# Reworking a nanobody against an antibiotic biosynthesis monooxygenase

The target is an antibiotic biosynthesis monooxygenase from Chelatococcus asaccharovorans, possibly one domain of it: MTGIIEIVHFRLTSGSSEEDFLEEAKKASRFLQSCQGFVRRHLSKGGDGAWIDHVEWTDMEAARAAADALMKAPSLAAFIAAIDASSAVMAHNRLMLMAE

The starting binder is a nanobody, numbered here straight along its chain: DVQLVESGGGLVNPGGSLRLSCAASGRTSSTSAMGWFRQAPGKEREFVVAIRGGWLRLDAVSLEGRFTISRDNAKNTVYLQINSLRPEDTAVYYCASPSWEGTIRMSDEGSYAYWGQGTLVTVSS

Co-folded model of the target and the binder:
Amino acid sequence: MTGIIEIVHFRLTSGSSEEDFLEEAKKASRFLQSCQGFVRRHLSKGGDGAWIDHVEWTDMEAARAAADALMKAPSLAAFIAAIDASSAVMAHNRLMLMAE
Amino acid sequence: DVQLVESGGGLVNPGGSLRLSCAASGRTSSTSAMGWFRQAPGKEREFVVAIRGGWLRLDAVSLEGRFTISRDNAKNTVYLQINSLRPEDTAVYYCASPSWEGTIRMSDEGSYAYWGQGTLVTVSS
């Protein structure tokens, strides 16, 4: 049985630097890696400047708990602040097929 | 299942301020995001402001920053501070929370699954 894919599409706020955001994103990775049910994370950026944060979890309860904890963690405030809230779209999909 | 109850509505003078409250009960771990919407007489319900966790805030740009959301996790309560009230702010104000099963965009009414009954704010002219 496959887990849950958490997907967030977003843009950065104007004035945010990619290099600074990646530093904050690394802190977020360390946080997520400590959460129960974390499997892997891929953070990517398209040519048009849109970002996708793709996180695999073992189950929905793990994804929900981690998302709640991340949004409350003071150490990740700068990571969250770099995200343009009006652009952010989040979904949680069941992983139906994986090929490697 | 989350239950949301708004309070704090009433009659106010133009230029005044008002603080609305939204108390959440039930499975409050499902309320990581909370939003405020309003519906004026004869108009469609419109987005006002939202907060996710303690950090991610989104305001409707047309409201010029007069509406501020804050959250008290210990009381499972969010607040809407409304400043510089105008007659056009007269509306029923609703708090709402999304479900995890849907696609979530904080300004979209369709992202929200749980709604309060609303509280009326009347700004005298």

Structures and binding effects alike are model predictions here, and experiments may show something different.

1. The first round makes one replacement in CDR3, I104L. Engineered into the parent, it is predicted to tighten binding to the target, so Leu104 is carried forward. Before the change, the binder's Ile104 makes a backbone-to-backbone hydrogen bond with the target's Met90 and packs against the same residue. Leu104 does both as well. Elsewhere some contacts disappear: the binder's Arg52 no longer packs on Met71, Gly54 loses its backbone hydrogen bond with Met71, and Trp55 leaves Ala73. Leucine is the same size as isoleucine and just as nonpolar, so the listed contacts don't explain the gain.

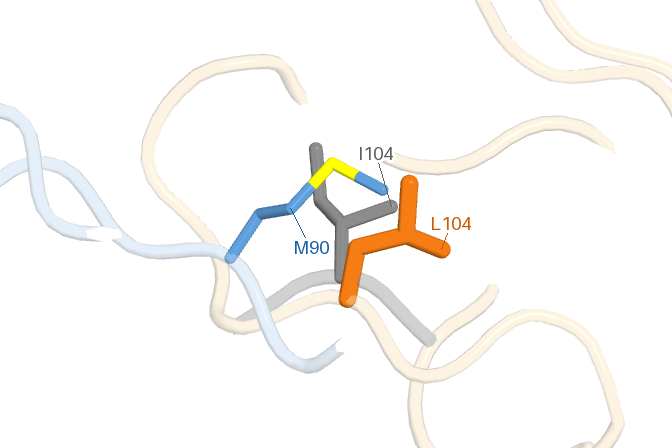
I104L beside the target's Met90, with the old side chain in gray, the new one in orange and the target's residue in blue. In every panel, a dashed line is a polar contact in that particular model; only those that persist from model to model count as bonds in the text.

2. This round combines S30A in CDR1, R52K and L56I in CDR2, and T103N in CDR3. Introduced together into the parent, they produce a large predicted loss in binding, and the parent stands. In the parent, Arg52 packs on the target's Met90, Leu56 packs on Ile80 and Ala85, and Thr103 lies lightly against Val89, Met90 and Ala91. Ser30 has no lasting contact. The model doesn't settle on a reliable pose for the variant, so there are no new contacts to compare. Asparagine's polar amide may suit the nonpolar residues around position 103 poorly, but the four changes can't be separated.

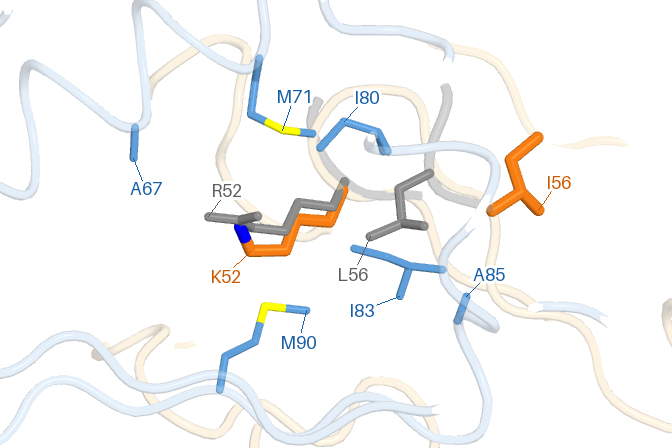
L56I and R52K laid onto the parent's pose, near the target's Met71, Ile80, Ala85 and Met90.

3. Next come S29F in CDR1, L58V in CDR2, and G102D and M106F in CDR3. The predicted outcome for the set is a large loss of affinity, and none of it is kept. Leu58 is the main contact at stake, packing on the target's Ala85 and Ser86. The others touch only lightly: Ser29 at Asp68, Gly102 at Met90 and Ala91, and Met106 at Ala85. The variant has no dependable modelled pose. One plausible contributor is G102D, which brings a negative charge to a nonpolar stretch of the target, though this round can't show how much it matters.

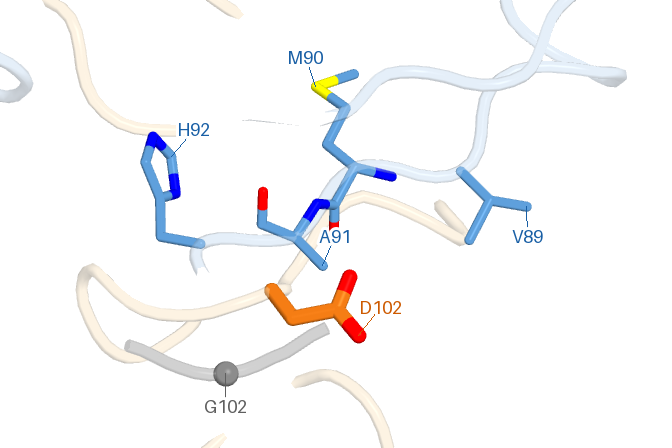
G102D laid onto the parent's pose, near the target's Val89, Met90, Ala91 and His92.

4. Two replacements are paired here, R27S in CDR1 and L58Q in CDR2. Logged against the parent, the pair comes out worse in predicted binding, and the parent is unchanged. The binder's Arg27 sits near the target's Arg64, two positive charges close together, so removing one might have been expected to help. Leu58, however, packs on Ala85 and Ser86, and glutamine swaps its nonpolar side chain for a polar one. That could outweigh any relief at Arg64, but the variant's pose is too uncertain to check.

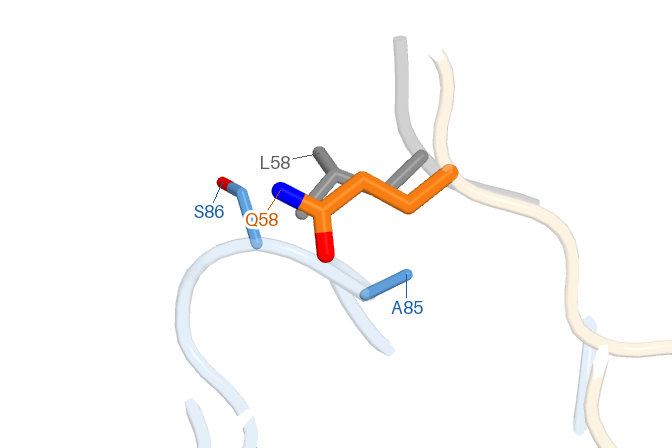
L58Q beside the target's Ala85 and Ser86.

5. This round tests a single CDR3 replacement, M106P. Engineered into the parent, it is predicted to loosen binding to the target by a large margin, so Met106 stays. In the parent, Met106 only grazes the target's Ala85, and the lost contact looks too small to account for such a drop. Proline is more rigid than methionine and may disturb the loop that carries it. That remains an inference, because the model gives no trustworthy pose for the variant.

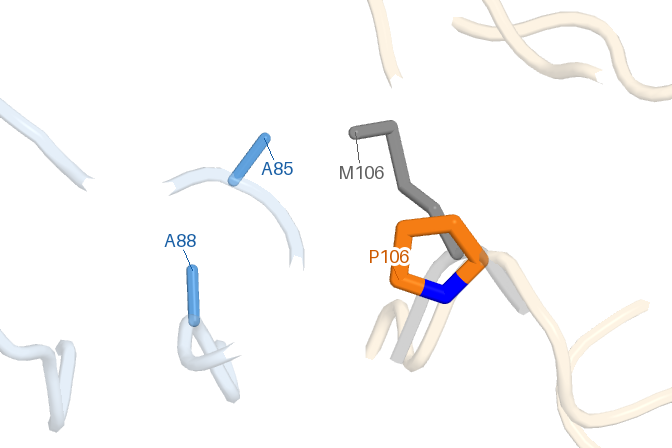
M106P laid onto the parent's pose, near the target's Ala85 and Ala88.

6. Four replacements arrive together: S29E in CDR1, R52F and L56V in CDR2, and W100I in CDR3. Introduced into the parent, they produce a large predicted loss in binding, and all four are dropped. The parent's Trp100 packs on the target's Met60, Arg64, Ala67 and His92, a broad set of contacts for one side chain. Arg52 packs on Met90, Leu56 on Ile80 and Ala85, and Ser29 brushes Asp68. Isoleucine is much smaller than tryptophan and not aromatic, so it probably can't cover the same surface. With no reliable pose and three other changes present, the blame can't be fixed on it.

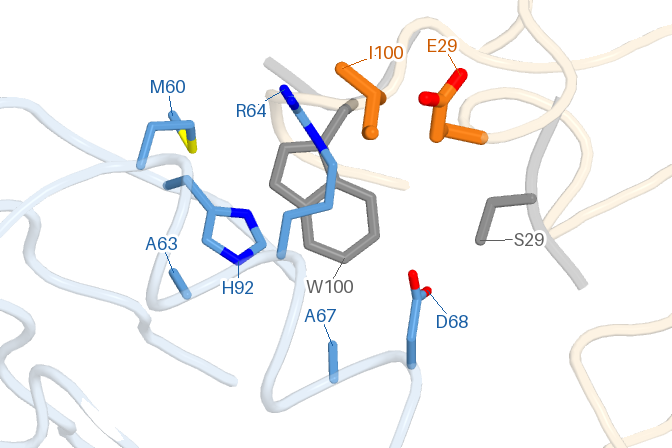
W100I and S29E laid onto the parent's pose, near the target's Met60, Arg64, Ala67, Asp68 and His92.

7. This set is T31F in CDR1, R52Y in CDR2, and T103G and L104P in CDR3. Its predicted outcome is a large loss of affinity, and the parent holds. Thr31 packs on the target's Ala67 and Asp68, Arg52 packs on Met90, and Thr103 lies lightly along Val89, Met90 and Ala91. Leu104 both packs on Met90 and shares a backbone hydrogen bond with it. Proline has less capacity for backbone hydrogen bonding than other residues, so L104P may put that link at risk. No steady pose emerges to confirm it.

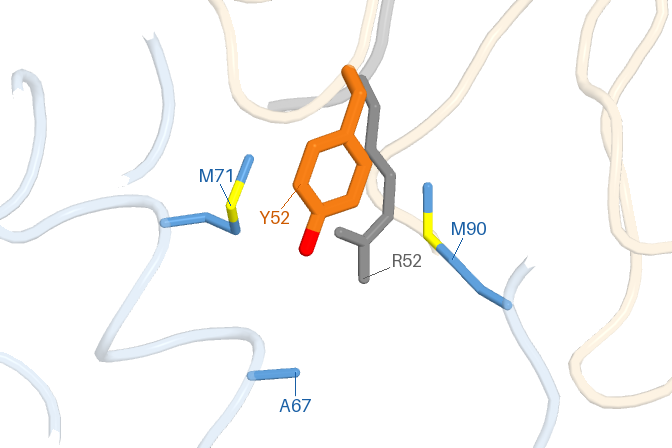
R52Y laid onto the parent's pose, near the target's Ala67, Met71 and Met90.

8. Here R52V and G53F change CDR2 while E101D and T103V change CDR3. Logged against the parent, the combination is far better in predicted binding, and all four replacements are carried forward. The clearest difference is at position 53. Gly53 had only a slight touch on the target's Met71, whereas Phe53 packs on Ala67, Leu70 and Met90. Val52 still packs on Met90, as Arg52 did. Asp101 keeps a light touch on His92 but loses the one on Met60, and Val103 keeps Thr103's light contacts. The binder's framework Arg71 also now packs on Met71. A large aromatic side chain among nonpolar residues is a likely source of the gain, though the set doesn't isolate it.

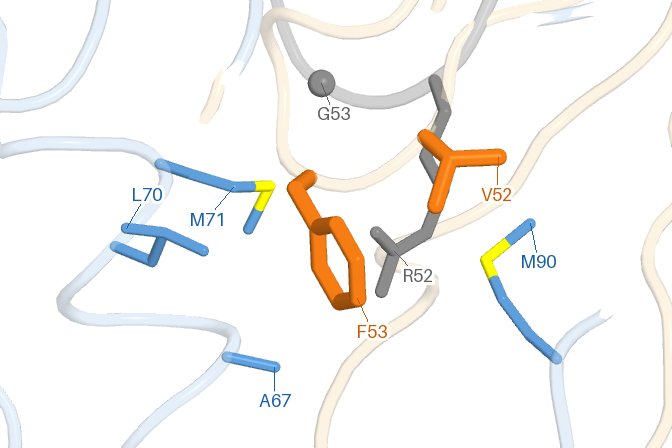
G53F and R52V beside the target's Ala67, Leu70, Met71 and Met90.

9. Two replacements follow, S29D in CDR1 and L104F in CDR3. Engineered into the parent together, they are predicted to tighten binding to the target, and both are kept. Ser29 had no lasting contact, while Asp29 packs on the target's Arg64, where its negative charge should be welcome. Phe104 keeps both the backbone hydrogen bond with Met90 and the packing against it. Around them, the binder's Ser32 gains packing on Ala67, Trp100 trades Arg64 for Met90, and Arg27 again lies near the like-charged Arg64. The gain belongs to the pair.

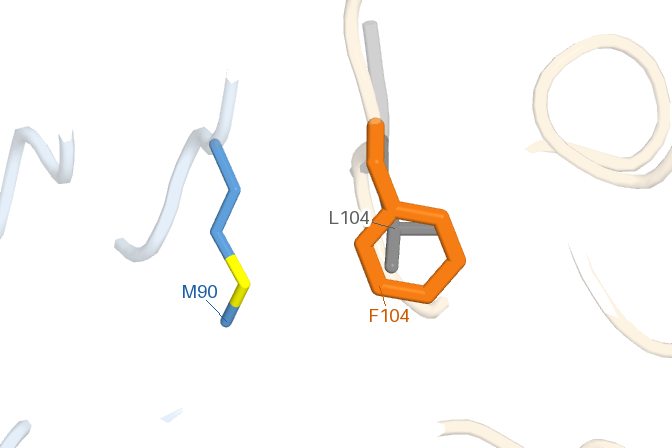
L104F beside the target's Met90.

10. F104L now changes position 104 alone. Introduced into the parent, it produces a predicted loss in binding, so Phe104 stays. Leu104 retains the backbone hydrogen bond and the packing on the target's Met90. Some contacts even improve: Asp29 forms a salt bridge with Arg64, and Trp100 packs on Arg64 and Ala67. Against that, Ser32 leaves Ala67, Trp100 leaves Met90 and Arg105 leaves Val89. Phenylalanine's larger aromatic surface may simply suit Met90 better than leucine's.

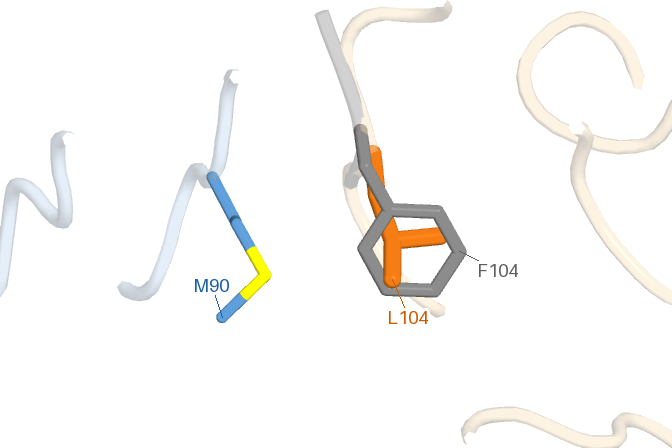
F104L beside the target's Met90.

11. F53G in CDR2 is joined by F104I in CDR3. The predicted outcome is a large loss of affinity, and neither is kept. Phe53 packs on the target's Ala67, Leu70, Ile80 and Met90; Gly53 merely skims Ala67 and Asp68. Ile104 keeps its backbone hydrogen bond with Met90 but no longer packs there. The whole pose shifts, and Asp29 and Ser32 lose their packing on Arg64 and Ala67. New contacts from Trp55 to Ile83 and from Asn73 to Asp68 don't make up for this. Two nonpolar contacts weaken at once, so their shares are unknown.

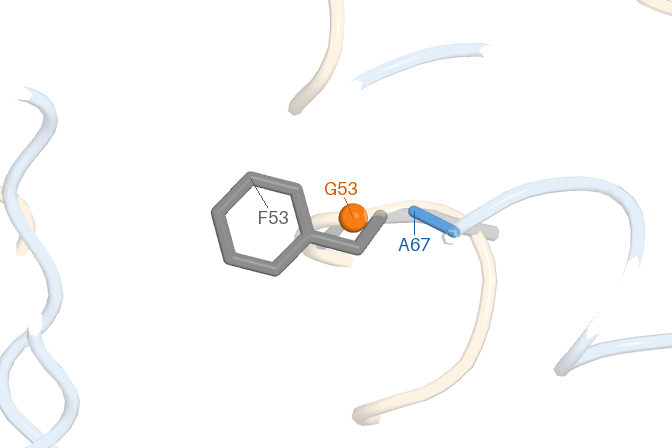
F53G with the old binder laid onto the new pose, near the target's Ala67.

12. F53G is tried by itself. Logged against the parent, it is far worse in predicted binding, and Phe53 remains. Packing on the target's Ala67, Leu70, Ile80 and Met90 gives way to a faint touch on Met71. The near approach of Arg27 to the like-charged Arg64 also goes, which should do no harm. Glycine has no side chain to cover those nonpolar residues, and with nothing else altered, the predicted loss can be assigned to this position.

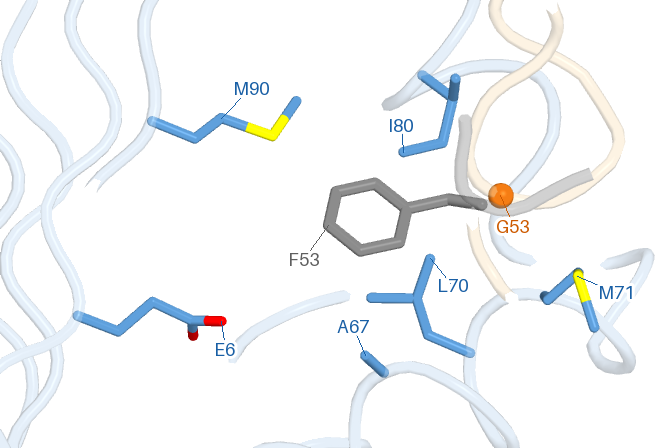
F53G beside the target's Ala67, Leu70, Met71, Ile80 and Met90.

13. This round brings D29Y and S32R in CDR1, L58Q in CDR2 and D101E in CDR3. Engineered into the parent, the four are predicted to loosen binding to the target greatly, and they are set aside. Asp29 had packed on the target's Arg64, but Tyr29 finds no stable contact. Arg32 gives up Ser32's packing on Ala67 for a hydrogen bond to His92. Gln58 still packs on Ala85 and Ser86, and position 101 has no lasting contact either way. Phe53 and Trp100 both lose Met90, while Trp100 regains Arg64. Losing the negative charge near Arg64 may contribute, among several possible causes.

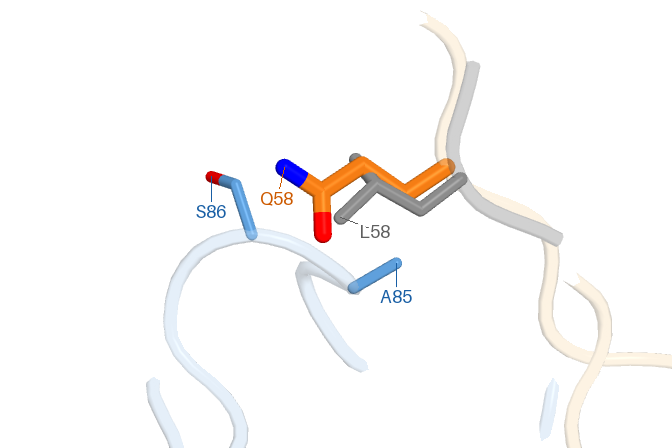
L58Q beside the target's Ala85 and Ser86.

14. The replacements are R27Y and S30W in CDR1, with W100S and F104I in CDR3. Introduced into the parent, they produce a large predicted loss in binding, and the parent stands. Trp100 had packed on the target's Met60, Met90 and His92, but Ser100 holds onto nothing. Ile104 keeps the backbone hydrogen bond with Met90 without the packing. Trp30 does pack on Arg64, and Tyr27 makes no steady contact. The pose shifts, costing Asp29 its place on Arg64, Ser32 its place on Ala67 and Phe53 its contact with Leu70, though Phe53 reaches His92. Serine is too small and polar to replace tryptophan's broad aromatic surface, a likely part of the loss.

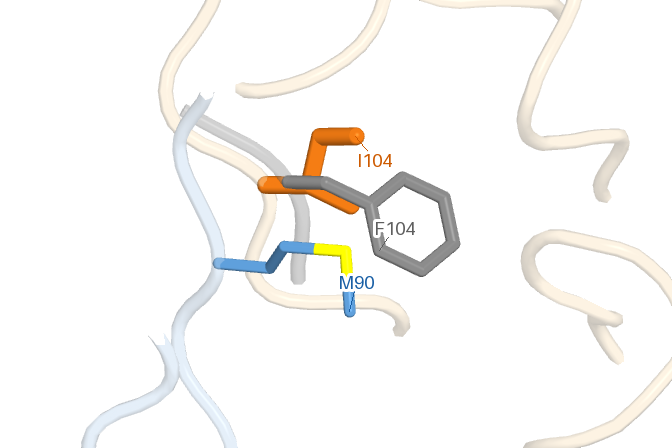
F104I beside the target's Met90.

15. M106P returns as a single replacement, now in a different parent. Its predicted outcome is a loss of affinity, and Met106 is retained. This time the pose holds. Met106 packs on the target's Ala85, while Pro106 only skims Ala85 and Ala88. Trp55 gains a side-chain hydrogen bond to the backbone of Leu70, which evidently doesn't compensate. Proline's smaller side chain probably offers less nonpolar contact here.

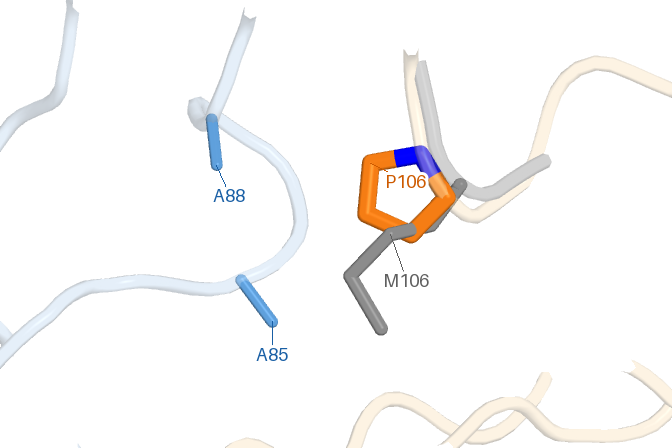
M106P beside the target's Ala85 and Ala88.

16. D29S in CDR1 is combined with M106P in CDR3. Logged against the parent, the pair is far worse in predicted binding, and neither is adopted. Asp29 packs on the target's Arg64 and Met106 on Ala85, but the variant has no reliable pose to show what replaces them. M106P alone brought a smaller predicted loss, so removing Asp29's negative charge near Arg64 probably adds to the damage.

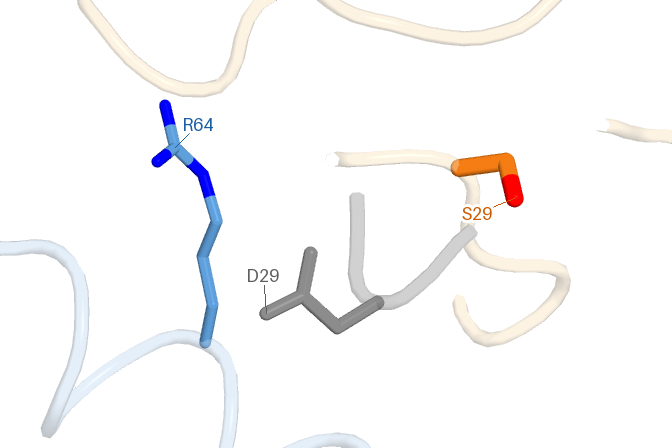
D29S laid onto the parent's pose, near the target's Arg64.

The best design overall is the one from round 9, predicted to bind far better than the starting nanobody. It carries S29D, R52V, G53F, E101D, T103V and I104F: DVQLVESGGGLVNPGGSLRLSCAASGRTDSTSAMGWFRQAPGKEREFVVAIVFGWLRLDAVSLEGRFTISRDNAKNTVYLQINSLRPEDTAVYYCASPSWDGVFRMSDEGSYAYWGQGTLVTVSS

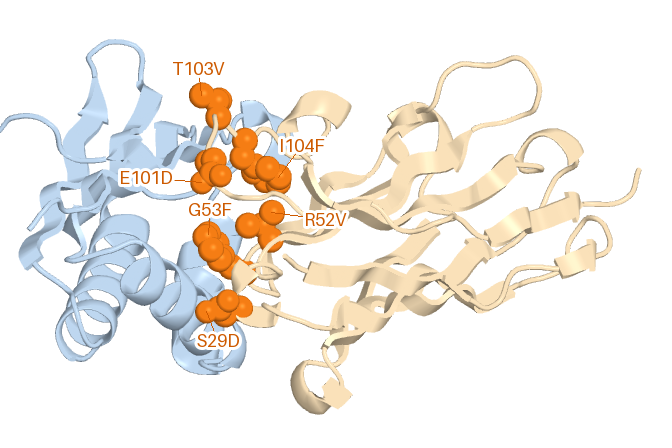
The whole complex, with the target in pale blue, the binder in pale orange and the side chains that differ from the start as orange spheres.

What does this target want from a binder? The predictions favor broad, nonpolar contact, much of it aromatic, across Ala67, Leu70, Ile80 and Met90. Position 53 has the clearest evidence: it wants phenylalanine, and glycine alone costs a great deal. Position 104 favors phenylalanine over leucine, while keeping the backbone hydrogen bond with Met90. Isoleucine keeps that bond too, but lost its packing in both later sets that included it.

Tryptophan at 100 looks valuable, since isoleucine and serine appeared only in sets that lost badly. Trp55 packs on Leu70, Pro74, Ala77 and Ile80 in the best design, but it was never varied, so its importance is inferred from contacts alone. Leucines at 56 and 58 and methionine at 106 cover the region around Ala85. Proline at 106 is best avoided, having lost alone in two different parents. The case against changing 56 or 58 is weaker, because those replacements always came in company.

Near Arg64, the predictions favor a negative charge at position 29, with aspartate the version that was kept. Glutamate there appeared only in a losing set, before Phe53 was in place, so it hasn't had a fair test. Valine at 52 and 103 fits the best design, though neither was tested alone. The general advice is to keep the large nonpolar side chains over the nonpolar surface, place aspartate by Arg64, and be wary of small, polar or rigid substitutes at the positions that pack.